The target is a probable UDP-N-acetyl-D-mannosaminuronic acid transferase from Gammaproteobacteria.

Target sequence: MAGADLWEALMARAGQNGTPVFLVGGKPEVLAQTEAKLRAQWRVNIVGSQDGYFTPEQRQALFERIHASGAQIVTVAMGSPKQEIFMRDCRKTHPDALYMGVGGTYDVFTGHVKRAPKIWQNLGLEWLYRLLSQPSRITRQLRLLRYLRWHYTGNL

Starting nanobody, numbered sequentially along the chain: QVQLVEYGGGSVQAGGYLRLSCVASGSISSMDIVGWYRQAPGKERELVASIFSNGNTNYADSVKGRFTISRDNAKNTVYLQMNSLKPEDTAVYYCAATSSGSSLKSYWGQGTQVTVSS

Folding the sequences together gives this model.
Amino acid sequence: MAGADLWEALMARAGQNGTPVFLVGGKPEVLAQTEAKLRAQWRVNIVGSQDGYFTPEQRQALFERIHASGAQIVTVAMGSPKQEIFMRDCRKTHPDALYMGVGGTYDVFTGHVKRAPKIWQNLGLEWLYRLLSQPSRITRQLRLLRYLRWHYTGNL
Amino acid sequence: QVQLVEYGGGSVQAGGYLRLSCVASGSISSMDIVGWYRQAPGKERELVASIFSNGNTNYADSVKGRFTISRDNAKNTVYLQMNSLKPEDTAVYYCAATSSGSSLKSYWGQGTQVTVSS
Repeated sequence: MAGADLWEALMARAGQNGTPVFLVGGKPEVLAQTEAKLRAQWRVNIVGSQDGYFTPEQRQALFERIHASGAQIVTVAMGSPKQEIFMRDCRKTHPDALYMGVGGTYDVFTGHVKRAPKIWQNLGLEWLYRLLSQPSRITRQLRLLRYLRWHYTGNL
Repeated sequence: QVQLVEYGGGSVQAGGYLRLSCVASGSISSMDIVGWYRQAPGKERELVASIFSNGNTNYADSVKGRFTISRDNAKNTVYLQMNSLKPEDTAVYYCAATSSGSSLKSYWGQGTQVTVSS
């Protein structure tokens, strides 16, 4: 799933409906930029946010803050499996919300990480797009192509 | 450290009203969200109402239109005005506050009993 596309559609819909959203995860500066862009672009009702740098001792207080906020959507950018564990445990305190683990979506949304074009994703070539976007990997691609030619032809 | 103390609990007939107060030893204005919770015998604690530092409020469906949460930063107090009380509102009511960011922490009061007789 192109998680950034689905998450953006959810955020646009939440903005239309005034649905309360709580954002968890990411670096503090990326999270702040995410909030600003969501408010500017879709007027999202962000009832709270927390970067990913909280301690284990603070986790229960965060669950209680999310609950007290009345959030109906909670998105968690902490990567797998951390975000799934967070959501499982947060549901024990705050069960009446849609939870979505979003990985690196805030970084993509704010432009800190390039989004793969949809056509590359549709063709199953997202790995190739990422590889081509890093020029230092071109030498390895050339070696891979030579290896594939050897493999199929049986000679070098 | 922040200490929270609830006042204003008591017994009242159905249809009556009460006002609860939550007085903080530290600045209540520094808390991100302050909420009122209740716990009836044999039931889990539930959020009743909350108020953000910016004045926005949130209410449980069971109390909308009957209860009003408010804050007075000068008196360092958060109030819960409870109107049209029902026997099912009988519970111990707790005040709780949460901060945000790197100082994220929760604080809880001792609770005050509210009893609504039919």

All structures and binding effects here are predictions from modelled interfaces, not measurements.

## Mutant 1: Ile33→Val

Ile33, in the binder's CDR1, rests against Arg65, Ala68 and Ser69 on a target helix. Under Ile33→Val, the predicted affinity moves sharply downward, and the model finds no reliable pose. Valine is just one carbon shorter, so that extra reach probably matters for packing against small residues like the target's Ala68 and Ser69.

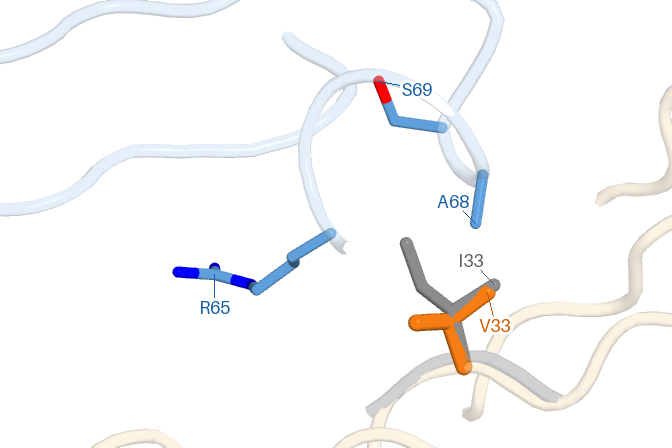
Ile33→Val laid onto the earlier pose beside target Arg65, Ala68 and Ser69, with the old side chain gray, the new one orange and target residues blue. Here and below, any dashes link polar atoms that lie close in one sampled model; the text follows the consensus of the predictions, so the two can differ.

## Mutant 2: Ser99→Arg

Ser99, in the binder's CDR3, only grazes target Arg65. Our calculations indicate that Ser99→Arg strongly disfavors complex formation, leaving no convincing pose. A long cation near the target's arginine could be repelled or could disturb the loop, but so faint a contact explains little.

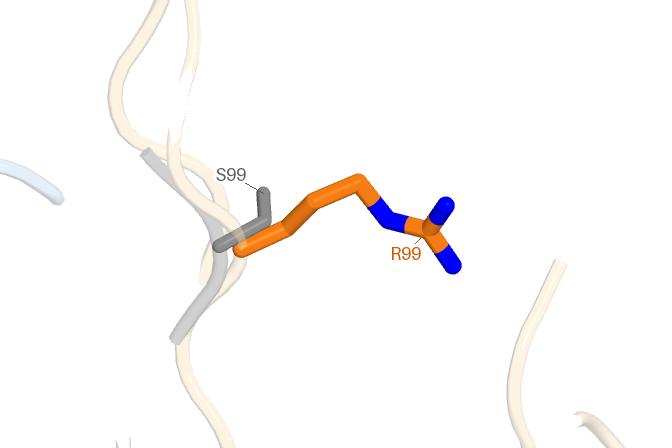
Ser99→Arg laid onto the earlier pose, with no target residue near enough to draw.

## Mutant 3: Asn58→Thr + Leu104→Gln

The binder's Asn58, in CDR2, brushes target Ala68, Ser69 and Gly70. Its Leu104, in CDR3, lies against target Gln58, Ala61 and Leu62 and makes a backbone hydrogen bond to that glutamine. Scored against the target, this mutant shows a large predicted loss in affinity and cannot be placed with confidence. I suspect the polar amide on a largely nonpolar patch, though either substitution could be responsible.

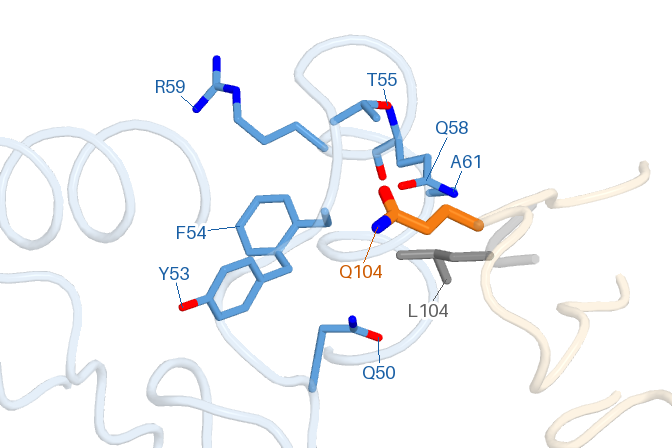
Leu104→Gln laid onto the earlier pose, near target Gln50, Phe54, Gln58 and Ala61.

## Mutant 4: Gly101→Ala

Gly101 in CDR3 hydrogen-bonds through its backbone to Gln50, on a target strand. With Gly101→Ala, the computed affinity falls steeply and the docking becomes uncertain. Alanine has the same backbone groups, so the loop may need a conformation that only glycine adopts easily, or may lack room for a methyl.

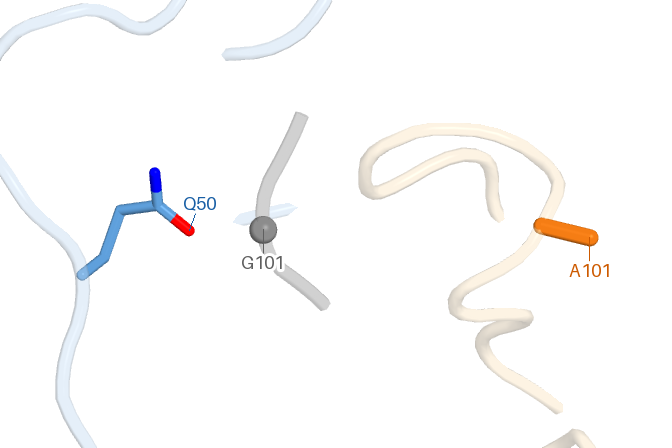
Gly101→Ala laid onto the earlier pose, next to target Gln50.

## Mutant 5: Ser100→Glu + Leu104→Thr

In CDR3, Ser100 sits against target Arg65, while Leu104 covers target Gln58, Ala61 and Leu62. The calculations indicate that the pair strongly disfavors binding, and no dependable pose emerges. Any attraction between glutamate and the target's arginine is apparently not enough. The glutamate may be too long, the threonine too short and polar, or both.

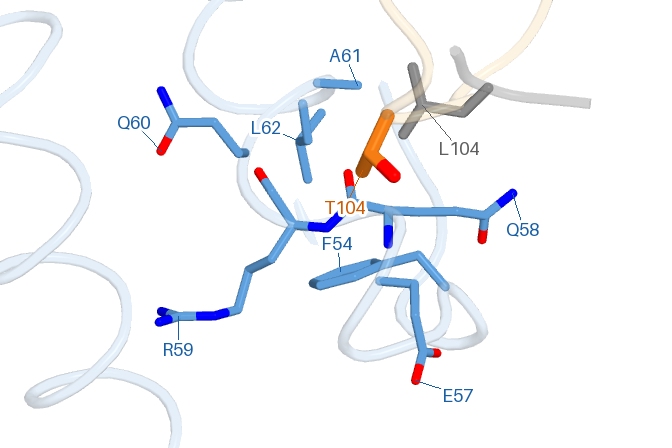
Leu104→Thr laid onto the earlier pose, among target Phe54, Gln58, Ala61 and Leu62.

## Mutant 6: Ser102→Arg + Ser103→Ala

Ser102 in CDR3 makes a backbone hydrogen bond to target Gln58, which neighboring Ser103 just skims. This mutant scores as a clear gain in predicted affinity and becomes the incumbent, so both substitutions carry forward. Arg102 keeps the backbone bond and Ala103 remains marginal. The contacts therefore don't explain the gain, and neither substitution can claim it alone.

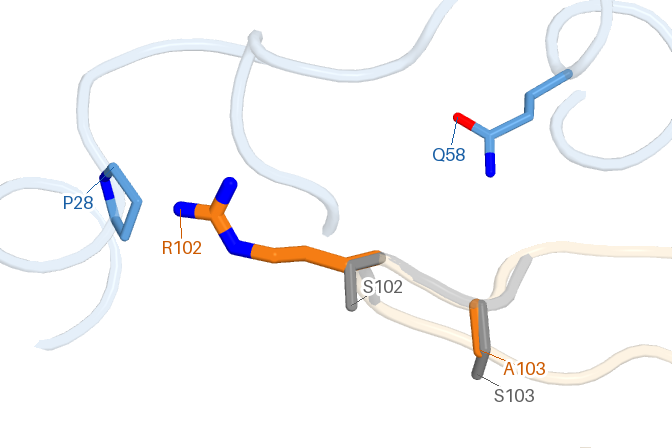
Ser102→Arg + Ser103→Ala, with target Pro28 and Gln58.

## Mutant 7: Ser100→Met

This time the binder's Ser100, which leans on target Arg65, changes by itself. Under Ser100→Met, the modelled affinity drops far below the incumbent's, with no trustworthy pose. Methionine can lie well along an arginine's aliphatic stem, but this position seems to suit a small polar residue better than a long one.

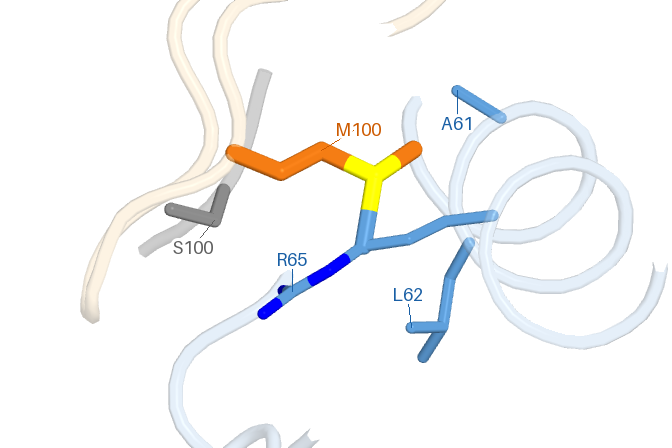
Ser100→Met, with target Ala61, Leu62 and Arg65.

## Mutant 8: Ser100→Tyr + Leu104→Met

The binder's Ser100 meets target Arg65, and its Leu104 meets target Gln58, Ala61 and Leu62. Our calculations indicate that these substitutions weigh heavily against complex formation, and the pose is unresolved. Tyrosine fits the suspicion that position 100 dislikes bulk, although trading branched leucine for flexible methionine may also cost something.

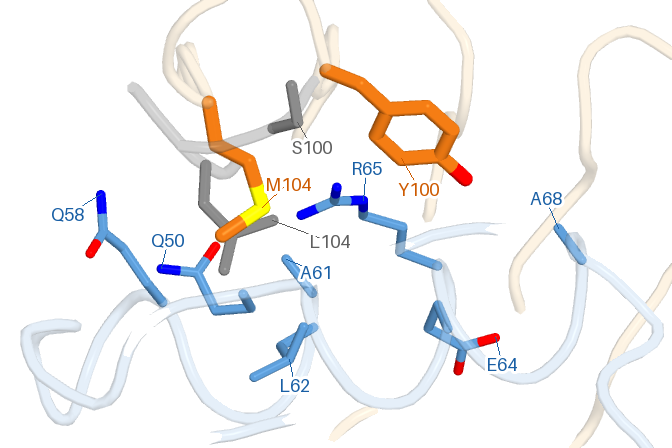
Ser100→Tyr + Leu104→Met, with target Gln58, Ala61, Leu62 and Arg65.

## Mutant 9: Thr98→Phe

In the incumbent, Thr98 of CDR3 contacts only target Arg65. Scored against the target, Thr98→Phe gives a clear predicted gain in affinity and is kept in the new incumbent. The ring spans target Glu64, Arg65 and Ala68, probably covering nonpolar helix surface that threonine covers poorly.

The surroundings adjust too. The binder's framework Tyr37 now packs and hydrogen-bonds with target His67, which binder Leu47 releases. Binder Ser50 stops packing against target Ala68, and Leu104 gives up its backbone bond to target Gln58 while reaching target Gln50.

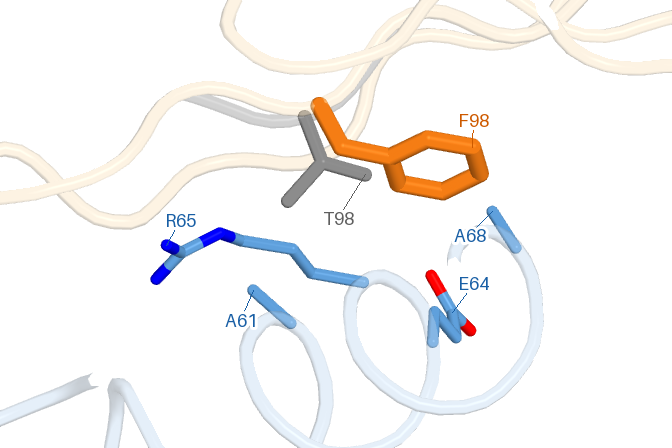
Thr98→Phe, with target Ala61, Glu64, Arg65 and Ala68.

## Mutant 10: Leu104→Trp

The binder's Leu104 now nestles among target Gln50, Phe54 and Gln58. With Leu104→Trp, the expected affinity moves far downward and the model settles on no pose. The indole is probably too large. Since glutamine, threonine and methionine also appeared in losing pairs, leucine's shape may matter as much as its hydrophobicity.

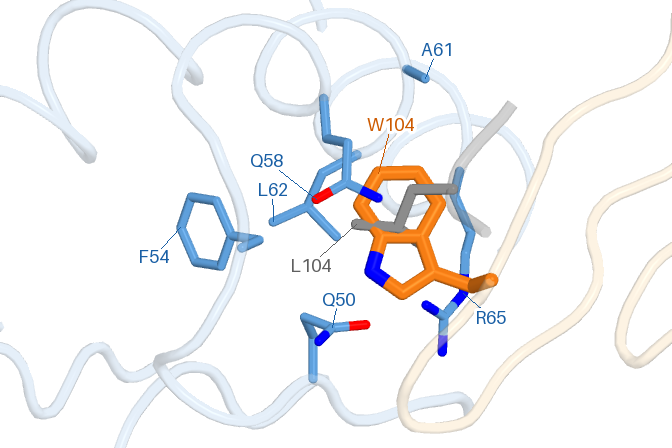
Leu104→Trp, with target Gln50, Phe54, Gln58 and Leu62.

## Mutant 11: Phe98→Thr + Ser99→Gly

The binder's Phe98 covers target Glu64, Arg65 and Ala68, while Ser99 hardly reaches Arg65. The calculations indicate that this pair greatly disfavors the complex. Thr98 retains only target Arg65, Gly99 stays peripheral, and the pose shifts. Binder Tyr37 loses target His67, and binder Arg102 loses its backbone bond to target Gln58. Removing the ring plausibly undoes the earlier gain, and glycine may loosen the loop as well.

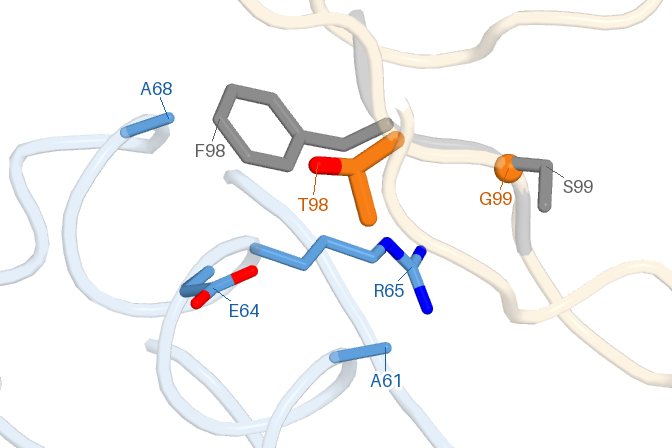
Phe98→Thr + Ser99→Gly, with target Ala61, Glu64, Arg65 and Ala68.

## Mutant 12: Phe98→Tyr

This substitution adds a hydroxyl to the CDR3 ring lying across target Glu64, Arg65 and Ala68. Scored against the target, it shows a large computed loss in affinity. Tyr98 touches the same three residues, but binder Tyr37 loses both its packing and its hydrogen bond with target His67. Older contacts return without compensating: binder Ile33, Leu47 and Ser50 pack against target Arg65, His67 and Ala68, respectively. The hydroxyl may be hard to accommodate, nudging the binder out of its better arrangement.

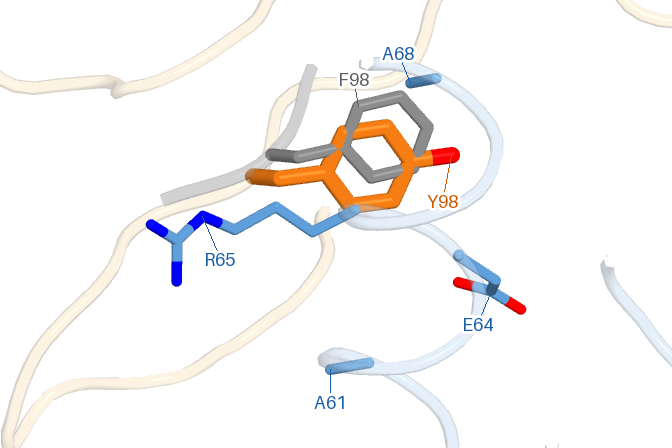
Phe98→Tyr, with target Ala61, Glu64, Arg65 and Ala68.

## Mutant 13: Phe52→Leu + Ser100→Tyr

Phe52 in CDR2 lies against target Val47 and Ser69, and Ser100 in CDR3 against target Arg65. Under this pair, the predicted affinity declines sharply, with no credible placement. Leucine offers less surface than the ring, but a large residue at position 100 is already suspect, so this says little about position 52.

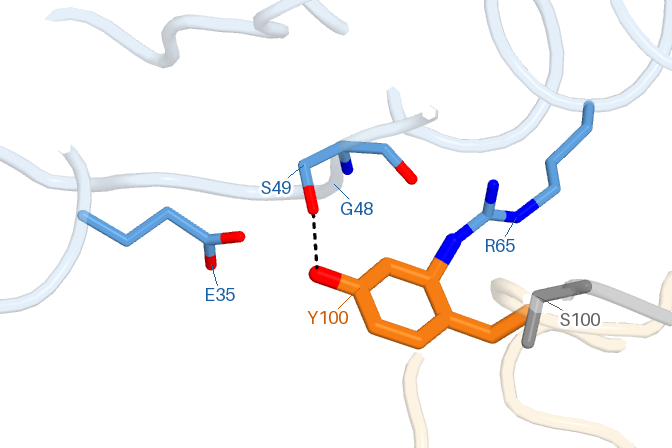
Ser100→Tyr, with target Glu35, Gly48, Ser49 and Arg65.

## Mutant 14: Ile33→Glu

The incumbent's Ile33 contacts target Ala68 and Ser69. Our calculations indicate that Ile33→Glu strongly disfavors association, and no firm pose remains. Although target Arg65 is nearby, the substitution probably replaces useful nonpolar packing with a carboxylate that is costly to desolvate.

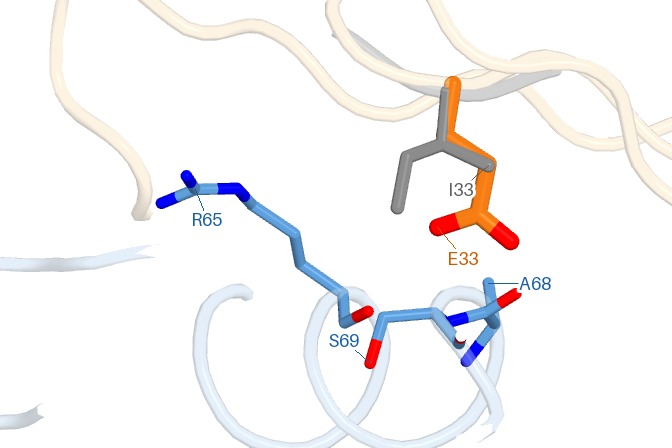
Ile33→Glu laid onto the earlier pose, beside target Arg65, Ala68 and Ser69.

## Mutant 15: Ser50→Arg + Ser106→Asn

The binder's Ser50, in CDR2, hydrogen-bonds to the backbone of target Ala68, and its Ser106, in CDR3, to target Glu64. This mutant scores as a large predicted loss in affinity and has no well-defined pose. Both bonds likely depend on a short side chain. Arginine so close to the helix is the more obvious misfit, but the two effects cannot be separated.

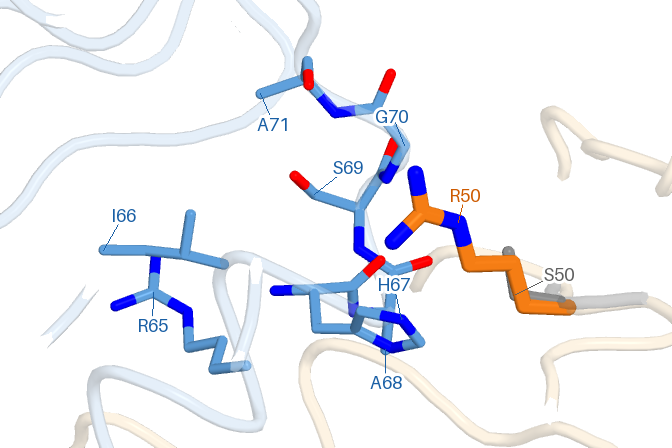
Ser50→Arg laid onto the earlier pose, near target His67, Ala68, Ser69 and Gly70.

## Mutant 16: Ile33→Val + Arg102→Gln

The binder's Ile33 touches target Ala68 and Ser69, while Arg102 bonds through its backbone to target Gln58. With these substitutions, the modelled affinity moves plainly downward, though a pose survives. Val33 holds target Ala68 but loses Ser69, Gln102 keeps the backbone bond, and binder Asp32 gains packing against target Arg65. The lost contact fits valine's shorter reach, though removing the charge at position 102 may contribute.

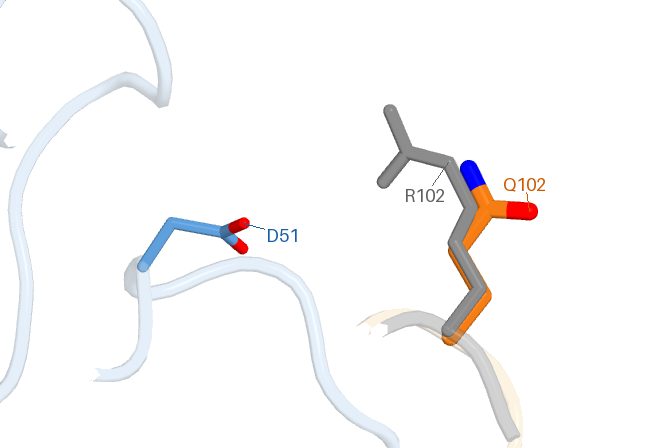
Arg102→Gln, with target Asp51.

## Mutant 17: Phe52→Ser + Asn58→Leu

In CDR2, Phe52 rests on target Val47 and Ser69, and Asn58 skirts target Ala68, Ser69 and Gly70. The calculations indicate that the pair strongly disfavors complex formation. Ser52 loses both partners and only brushes target Ala68. Leu58 picks up target His67, while binder Leu47 comes off target Ala68. The missing ring is a likely cause, though it is not tested alone.

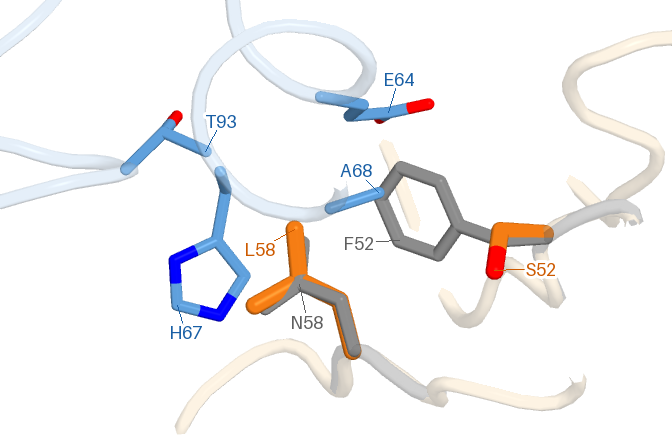
Phe52→Ser + Asn58→Leu, with the old binder laid onto the new pose near target Glu64, His67, Ala68 and Thr93.

## What the predictions favor

The best design is mutant 9, carrying Thr98→Phe + Ser102→Arg + Ser103→Ala. It is predicted to bind far better than the starting nanobody, with a confidently modelled interface.

Final sequence: QVQLVEYGGGSVQAGGYLRLSCVASGSISSMDIVGWYRQAPGKERELVASIFSNGNTNYADSVKGRFTISRDNAKNTVYLQMNSLKPEDTAVYYCAAFSSGRALKSYWGQGTQVTVSS

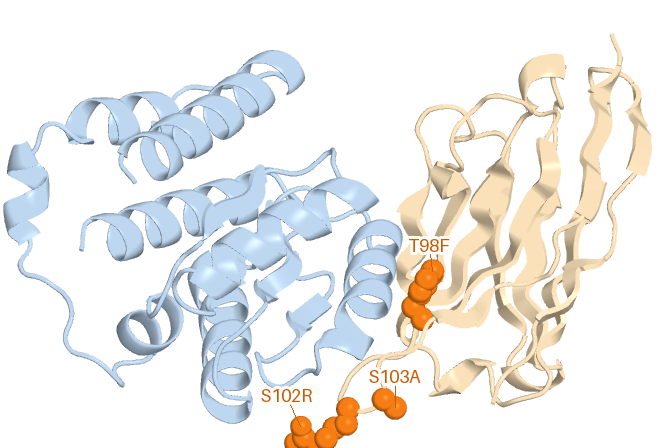
The final complex, with the target pale blue, the binder pale orange and the side chains that differ from the start as orange spheres.

The predictions favor a binder fitted closely to the target helix running through Gln58 to Ser69. Nonpolar packing comes from the binder's Phe98 across target Glu64, Arg65 and Ala68, Ile33 on target Ala68 and Ser69, Phe52 on target Val47 and Ser69, and Leu104 among target Gln50, Phe54 and Gln58. Framework Leu47 adds to the cover over target Ala68.

Polar contacts surround this packing. Binder Asp32 forms a salt bridge with target Arg65, Tyr37 hydrogen-bonds to target His67, Ser50 to the backbone of target Ala68, and Ser106 and Trp108 to target Glu64. In CDR3, the predictions favor serine at 99 and 100, glycine at 101, and the Arg102 and Ala103 pair, whose backbone at 102 bonds to target Gln58.

Single substitutions give the firmest warnings: avoid valine or glutamate at binder position 33, tyrosine at 98, arginine at 99, methionine at 100, alanine at 101 and tryptophan at 104. The case for keeping the binder's Ser50, Phe52, Asn58 and Ser106 rests on paired substitutions and is less certain. In these models, even a methyl or a hydroxyl can spoil the fit, and placing a glutamate near the target's Arg65 is no replacement for matching its shape.